Side-chain replacements in a nanobody against a nickel-type superoxide dismutase maturation protease

Target, from a Chloroflexota bacterium (possibly one domain of the protease): MPGRRWRFAAFPMRIHGSSMLPLLPEGALVLAVPVSARTVLRVGDVVAARRPDRPQVELIKRISEIRAPGTYYLLGDNPLESTDSRHFGVVTQEHMTARVRWRYWPFPPRALS

Starting nanobody, numbered sequentially along the chain: QVQLQESGGGLVQAGGSLRLSCAASGTDFDEDAFGWYRQAPGKQREWVAGILPLGLASYADFVKGRFTISRDNAKNTVFLQMNSLKPEDTAVYYCNRIGPGSPGGGDPWGKGTQVTVSS

Modelled complex:
């Protein structure tokens, strides 16, 4: 069932904070796809993930490195304004909630990876 | 490799209408986002409209409700309905996948389709 399956899984999100500047400013609107245990993630992908030391906090970061199978080093695109793996270490697949695919506001729209 | 073929351009009087088509191959069309872009002589290529996989459409400010982007996933085709055309809409029109960074995100551009609006 390829192709049509993701259409039903995709969902909008609104970006908060400045850690992914310049691409994702405060209030940017993005389209995301859920991540499961079987989802293949790659360096360069933008993900929503639960912070491992504070699981109620969800953040948006870019995978900069895969350090072991299912183990990812996350960085914000704006390092001066980002709390990321430099502070809380690697994030495992179980904490990943979504892959963020497109910004559709502000215009023009952009792919994130 | 993604391939895009634009068609539907032509010569039209100011106030007229045209419908552009963009046939896409080499992509998982249902999962991709697409944009229309245009380039007038001596100008930079500029974004006109975009459409995401959910059918979410967006438009550059200069469109002002005159154009409508749509997609037909069964035909792997993106459309641009252009109404109330003005001479300043004269340009070569291109479609491409929406990518990171620069327009087109590294995918090759098609030949485009010429739109000429006479006063």
């Amino acid at each position: 069932m390829p192709g049509r399956r993701w259409r039903f899984a995709a969902f909008p999100m609104r970006i908060h904070g400045s850690s992914m500047l310049p691409l994702l400013p405060e209030g940017a609107l993005v389209l995301a796809v859920p991540v499961s245990a079987r989802t293949v993630l790659r360096v360069g992908d933008v993900v929503a993930a639960r912070r491992p030391d504070r699981p109620q906090v969800e953040l948006i970061k870019r995978i900069s490195e895969i350090r072991a199978p299912g183990t990812y080093y996350l960085l914000g695109d704006n390092p001066l304004e980002s709390t990321d793996s430099r502070h809380f270490g690697v994030v495992t697949q179980e904490h990943m909630t979504a892959r963020v695919r497109w910004r559709y506001w502000p215009f023009p729209p952009r792919a994130l990876s | 490799q993604v391939q895009l073929q634009e068609s539907g351009g032509g010569l039209v009087q100011a106030g007229g209408s045209l419908r552009l088509s963009c046939a896409a191959s080499g992509t998982d069309f249902d999962e991709d986002a697409f944009g229309w872009y245009r380039q007038a002589p001596g100008k930079q290529r500029e974004w006109v409209a975009g459409i995401l996989p959910l059918g979410l459409a967006s438009y550059a400010d200069f469109v002002k409700g005159r154009f409508t982007i749509s997609r037909d996933n069964a035909k792997n085709t993106v459309f641009l309905q252009m109404n109330s055309l003005k001479p300043e809409d004269t340009a070569v029109y291109y479609c491409n996948r929406i990518g990171p960074g620069s327009p087109g995100g590294g995918d090759p551009w098609g030949k485009g389709t010429q739109v000429t609006v006479s006063s």

All structures and binding outcomes here were computed, not measured.

Trial 1. S58F and I98D replaced the binder's Ser58 in CDR2, which rested against target Phe107, and Ile98 in CDR3, which packed against target Pro109 and Arg110. The variant was predicted to bind far less tightly than the running best, the starting design, and was dropped. No reliable binding arrangement emerged. Crowding at 58 or a charge on a formerly nonpolar contact could have been responsible.

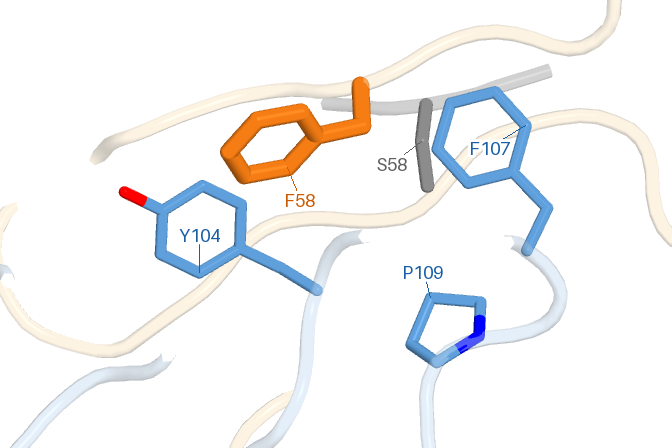
S58F near target Tyr104, Phe107 and Pro109, with the old side chain gray, the new one orange and target residues blue. Dashes in these pictures mark polar contacts in a single prediction; a bond that most other predictions lack is treated as absent in the text.

Trial 2. L52F and Y59R changed two CDR2 residues: Leu52 lay against target Leu31, Trp102 and Tyr104, while Tyr59 only grazed target Phe107. Introducing them increased the predicted affinity, and both were carried forward. Phe52 met target Trp102, Tyr104 and Pro109, plausibly a good setting for an aromatic ring, whereas Arg59 stayed peripheral. Binder Pro53 picked up target Leu31, and Ser58 hydrogen-bonded to the backbone of target Tyr104, although several CDR3 contacts lapsed. Neither replacement could be credited alone.

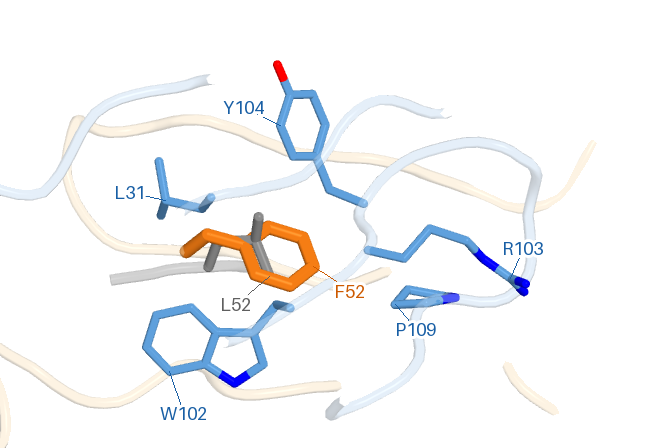
L52F with target Leu31, Trp102, Arg103, Tyr104 and Pro109.

Trial 3. D30Q and R59V replaced the binder's Asp30 in CDR1, which had no lasting contact, and Arg59, which brushed target Phe107. Swapping them in was expected to leave a much weaker binder, so the running best stood. Neither new residue engaged the target further. Binder Glu31 lost a salt bridge to target Arg7 and Ser58 lost its hydrogen bond, suggesting an indirect effect.

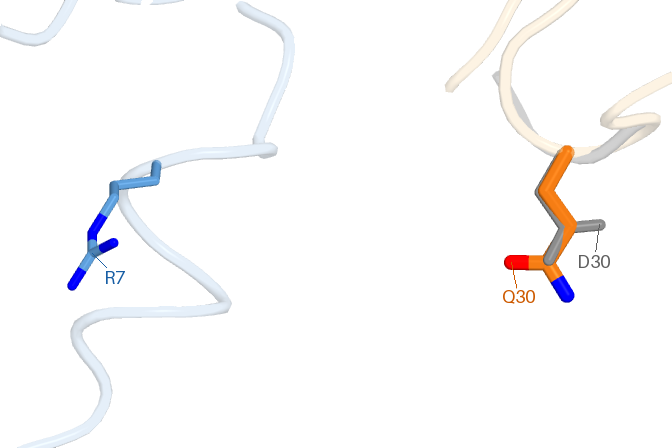
D30Q with target Arg7.

Trial 4. F52H and L54F altered the binder's Phe52, seated against target Trp102, Tyr104 and Pro109, and Leu54 in CDR2, which skimmed target Ala10, Phe11, Pro12 and Leu31. Under this pair, predicted affinity moved sharply downward, and neither was kept. The complex could not be modelled with confidence. Histidine may have been too polar for that hydrophobic patch, or phenylalanine too bulky at 54.

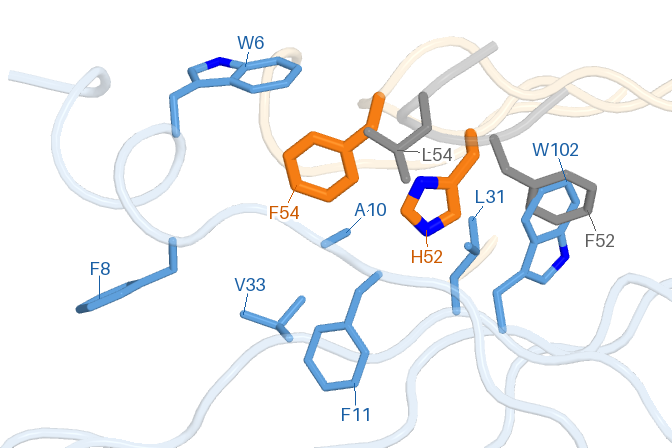
F52H and L54F with target Trp6, Phe8, Ala10, Phe11, Leu31, Val33 and Trp102.

Trial 5. L54F and L56A changed the binder's lightly engaged Leu54 and its CDR2 neighbor Leu56, which leaned on target Tyr104. For this pair, predicted binding was far lower, and it was discarded. Phe54 gained packing against target Phe8, Ala9 and Ala10, but Ala56 no longer reached Tyr104, and binder Ser58 came off target Phe107. The new contacts apparently could not offset the loss of that aromatic surface.

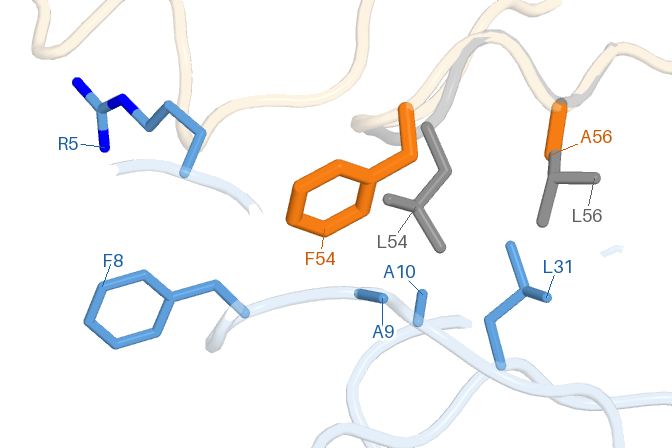
L54F and L56A with target Arg5, Phe8, Ala9, Ala10 and Leu31, the old binder laid onto the new pose.

Trial 6. D32I and F52I replaced the binder's Asp32 in CDR1, at the edge of target Arg101 and Trp102, and Phe52, which contacted target Trp102, Tyr104 and Pro109. The variant was predicted to bind much less tightly than the running best and was set aside. Its placement on the target was uncertain. Isoleucine branches close to the backbone and may have fitted poorly at 52, though removing the negative charge near Arg101 could also have mattered.

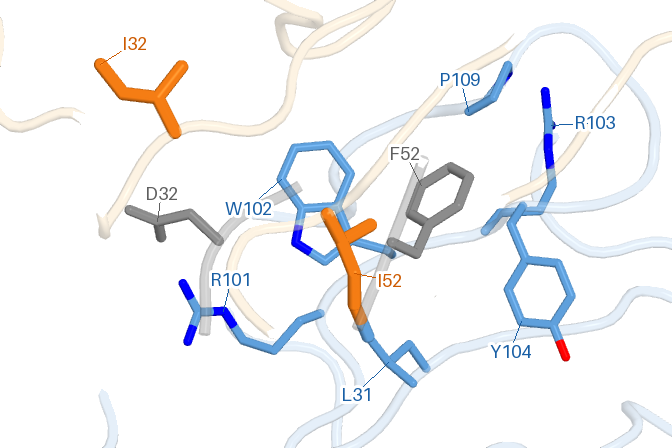
F52I and D32I with target Leu31, Arg101, Trp102, Arg103, Tyr104 and Pro109.

Trial 7. S58Y and R59Q changed the binder's Ser58, which touched target Phe107 and hydrogen-bonded to the Tyr104 backbone, and Arg59, which grazed Phe107. Introducing them greatly decreased the predicted affinity, leaving the running best in place. Gln59 remained marginal. Tyr58 packed against both target rings, but the hydrogen bond vanished and binder Leu56 lost Tyr104, so the larger side chain may have displaced its neighbor.

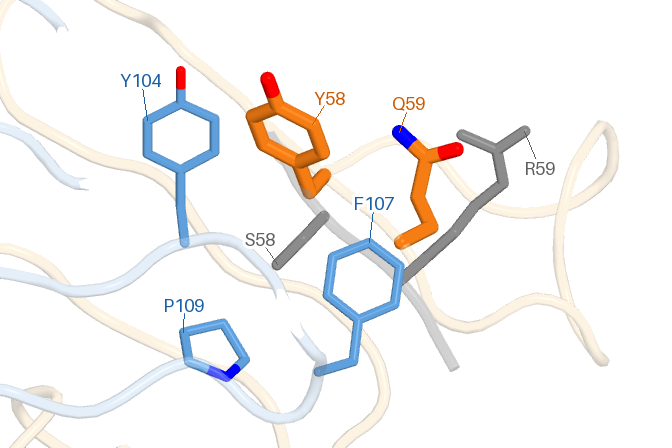
S58Y and R59Q with target Tyr104, Phe107 and Pro109.

Trial 8. D30S and S58F replaced the binder's noncontacting Asp30 and Ser58, which engaged target Tyr104 and Phe107. Swapping them in was expected to leave a far weaker binder, and neither was retained. Ser30 made no steady contact, while Phe58 packed against Tyr104 without the hydrogen bond or the Phe107 contact. The nanobody shifted and its Phe52 left target Pro109, again suggesting too little room for a ring at 58.

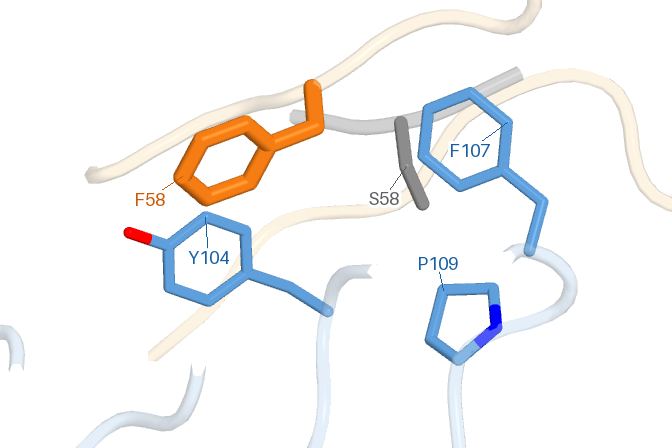
S58F with target Tyr104, Phe107 and Pro109.

Trial 9. D32L and S58G altered the binder's Asp32, bordering target Arg101 and Trp102, and Ser58, beside target Tyr104 and Phe107. Under these replacements, predicted affinity moved steeply downward, and the variant was dropped. Neither new residue kept a steady contact, and binder Ala60 lost target Phe107. Glycine offers no hydroxyl or side-chain packing, so shrinking 58 may also have been costly, although D32L clouded that inference.

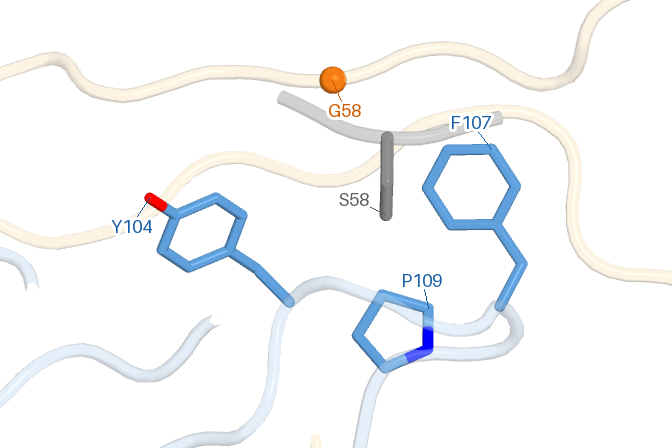
S58G with target Tyr104, Phe107 and Pro109.

Trial 10. F52M and L56I replaced the binder's Phe52, against target Trp102, Tyr104 and Pro109, and Leu56, against Tyr104. For this pair, predicted binding was higher, and it became the running best. Met52 kept Trp102 and Tyr104, and Ile56 kept Tyr104. Binder Leu54 now packed against target Ala10, and Ile98 regained target Pro109 and Arg110, while Glu31's salt bridge and Ser58's hydrogen bond disappeared. Flexible methionine may have let both loops settle, but its share could not be separated from that of Ile56.

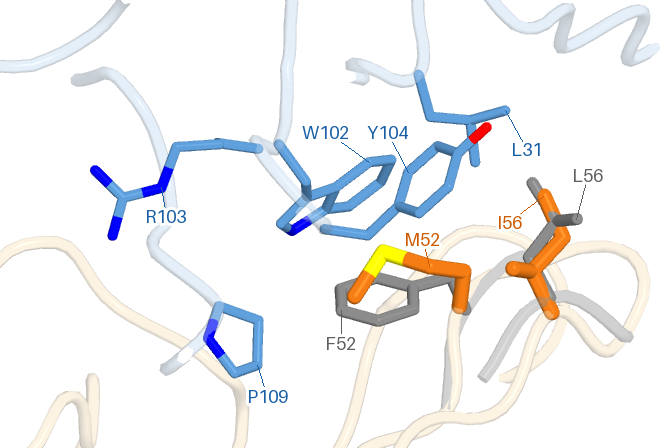
F52M and L56I with target Leu31, Trp102, Arg103, Tyr104 and Pro109.

Trial 11. R59F and G99R changed the binder's Arg59, just touching target Phe107, and Gly99 in CDR3, whose backbone hydrogen-bonded to that of target Ala111. The variant was predicted to bind far less tightly than the running best and was not kept. Phe59 added no real packing, and Arg99 merely brushed Ala111. Glycine's conformational freedom may have been what allowed the backbones to pair.

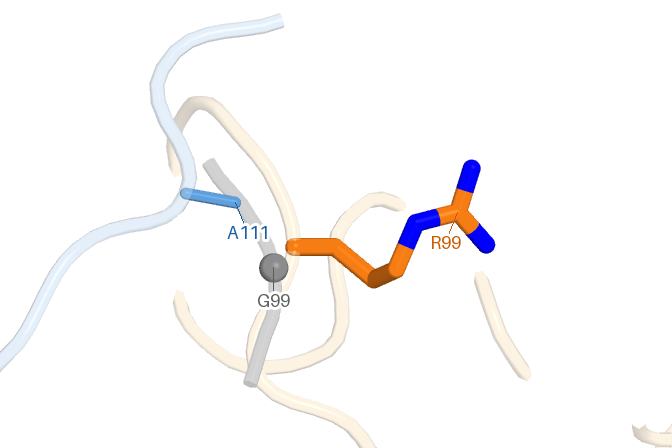
G99R with target Ala111.

Trial 12. D32H and P103G replaced the binder's Asp32, lightly touching target Arg101 and Trp102, and Pro103 in CDR3, which had no lasting contact. Introducing them markedly decreased the predicted affinity, and both were discarded. Neither new residue held onto the target, and the contacts did little to explain so large a drop. Lost attraction to Arg101 or a floppier CDR3 might have contributed.

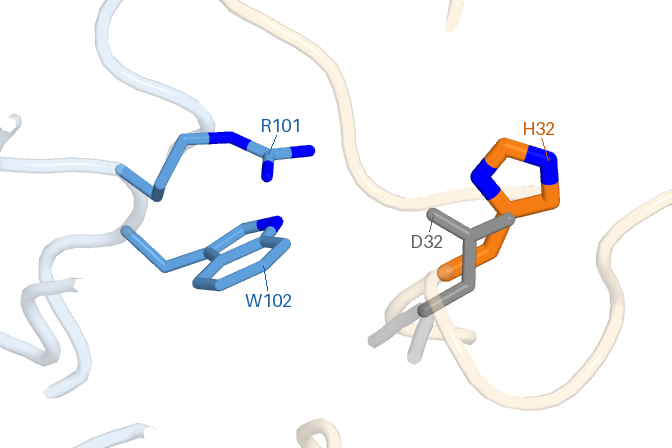
D32H with target Arg101 and Trp102.

Trial 13. G99R and S102Y changed the binder's Gly99, backbone-paired with target Ala111, and Ser102 in CDR3, which skimmed target Arg110. Swapping them in was expected to leave a much weaker binder, so the running best stood. Tyr102 found no stable partner, and Arg99 again lost the backbone bond. The repeat cast suspicion on G99R, though it was never tested alone.

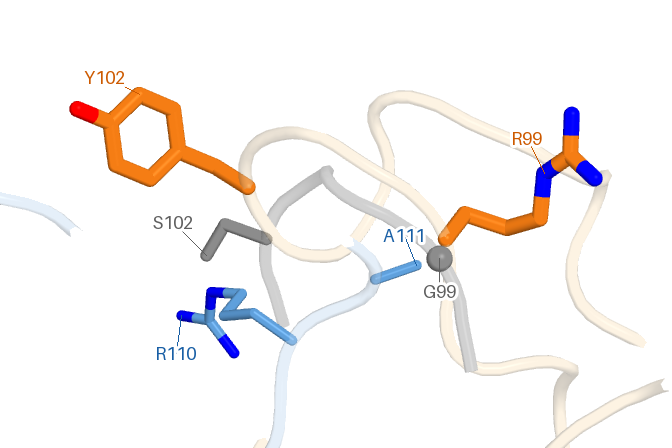
G99R and S102Y with target Arg110 and Ala111.

Trial 14. S58F and P100K replaced the binder's Ser58, against target Phe107, and Pro100 in CDR3, against target Ala111 and Ser113. Under this pair, predicted affinity moved far downward, and it was dropped. No dependable complex was obtained. Crowding at 58 was again plausible, and lysine would also have removed proline's constraint on the loop.

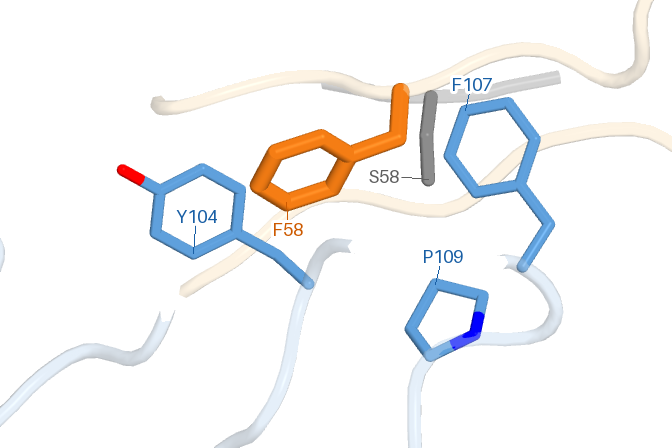
S58F with target Tyr104, Phe107 and Pro109.

Trial 15. I56L and I98N changed the binder's Ile56, on target Tyr104, and Ile98, on target Pro109 and Arg110. For this pair, predicted binding was much lower, and neither was retained. The model gave no trustworthy placement. Leucine had served at 56 in earlier running bests, so the likelier cause was polar asparagine at 98, echoing the aspartate of trial 1.

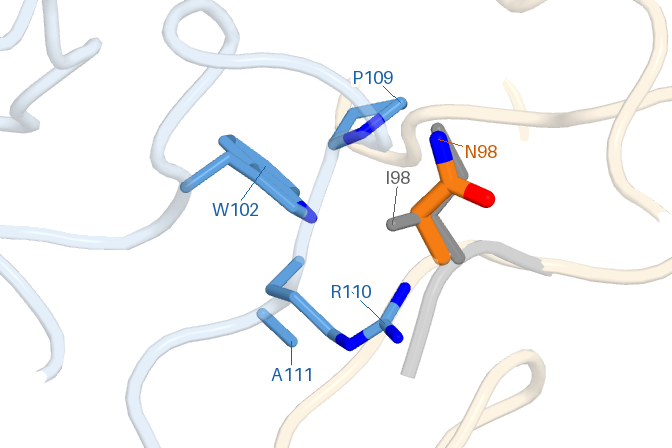
I98N with target Trp102, Pro109, Arg110 and Ala111, the variant laid onto the earlier design's pose.

Trial 16. R59E and P103D replaced the binder's Arg59, which grazed target Phe107, and the noncontacting Pro103. The variant was predicted to bind more tightly than the running best, and both replacements were kept. Glu59 still only grazed Phe107 and Asp103 had no steady partner, so contacts did not explain the gain. Added negative charge may have suited this arginine-rich target at a distance.

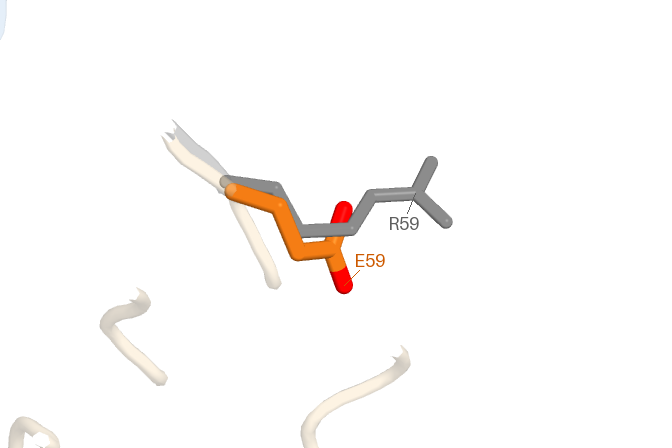
R59E, with no target residue close enough to be drawn.

The best design overall came from trial 16 and differed from the start by L52M, L56I, Y59E and P103D. Its interface was modelled with confidence, and it was predicted to bind far better than the starting nanobody.

Final sequence: QVQLQESGGGLVQAGGSLRLSCAASGTDFDEDAFGWYRQAPGKQREWVAGIMPLGIASEADFVKGRFTISRDNAKNTVFLQMNSLKPEDTAVYYCNRIGPGSDGGGDPWGKGTQVTVSS

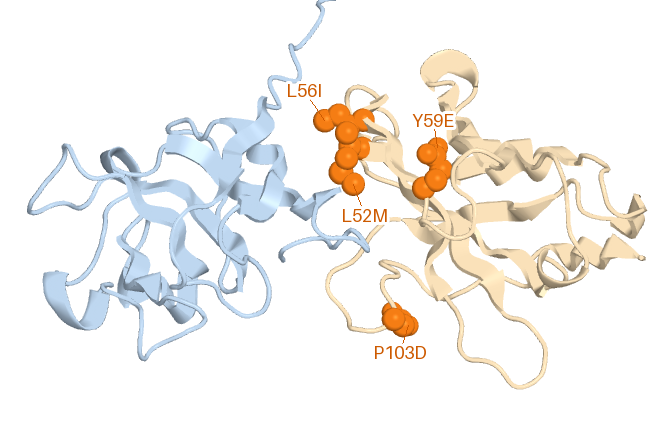
The whole final complex, with the target pale blue, the binder pale orange and side chains that differ from the start as orange spheres.

The predictions favored hydrophobic cover for the target's strand residues Leu31, Trp102 and Tyr104, supplied by binder Ala33, Met52, Pro53 and Ile56. Methionine or phenylalanine suited position 52, and isoleucine or leucine suited 56. Binder Glu31 and Leu54 extended the contact to target Phe8 and Ala10. Along the target loop from Phe107 to Ser113, the favored arrangement had framework Trp47 against Phe107, Pro108 and Pro109, a small serine at 58, and nonpolar Ile98 against Trp102, Pro109 and Arg110. Binder Gly99 and Gly101 provided backbone hydrogen bonds to target Ala111 and Arg110, with Pro100 packing between them. Acidic residues were welcome, as a pair, at the binder's peripheral positions 59 and 103.

Because every trial combined replacements, the cautions remained inferences. The predictions most consistently disfavored aromatic rings at binder position 58, polar residues at 98, arginine at 99, phenylalanine at 54 and the loss of Asp32. With less support, they also argued against histidine or isoleucine at 52, alanine at 56 and glycine at 58.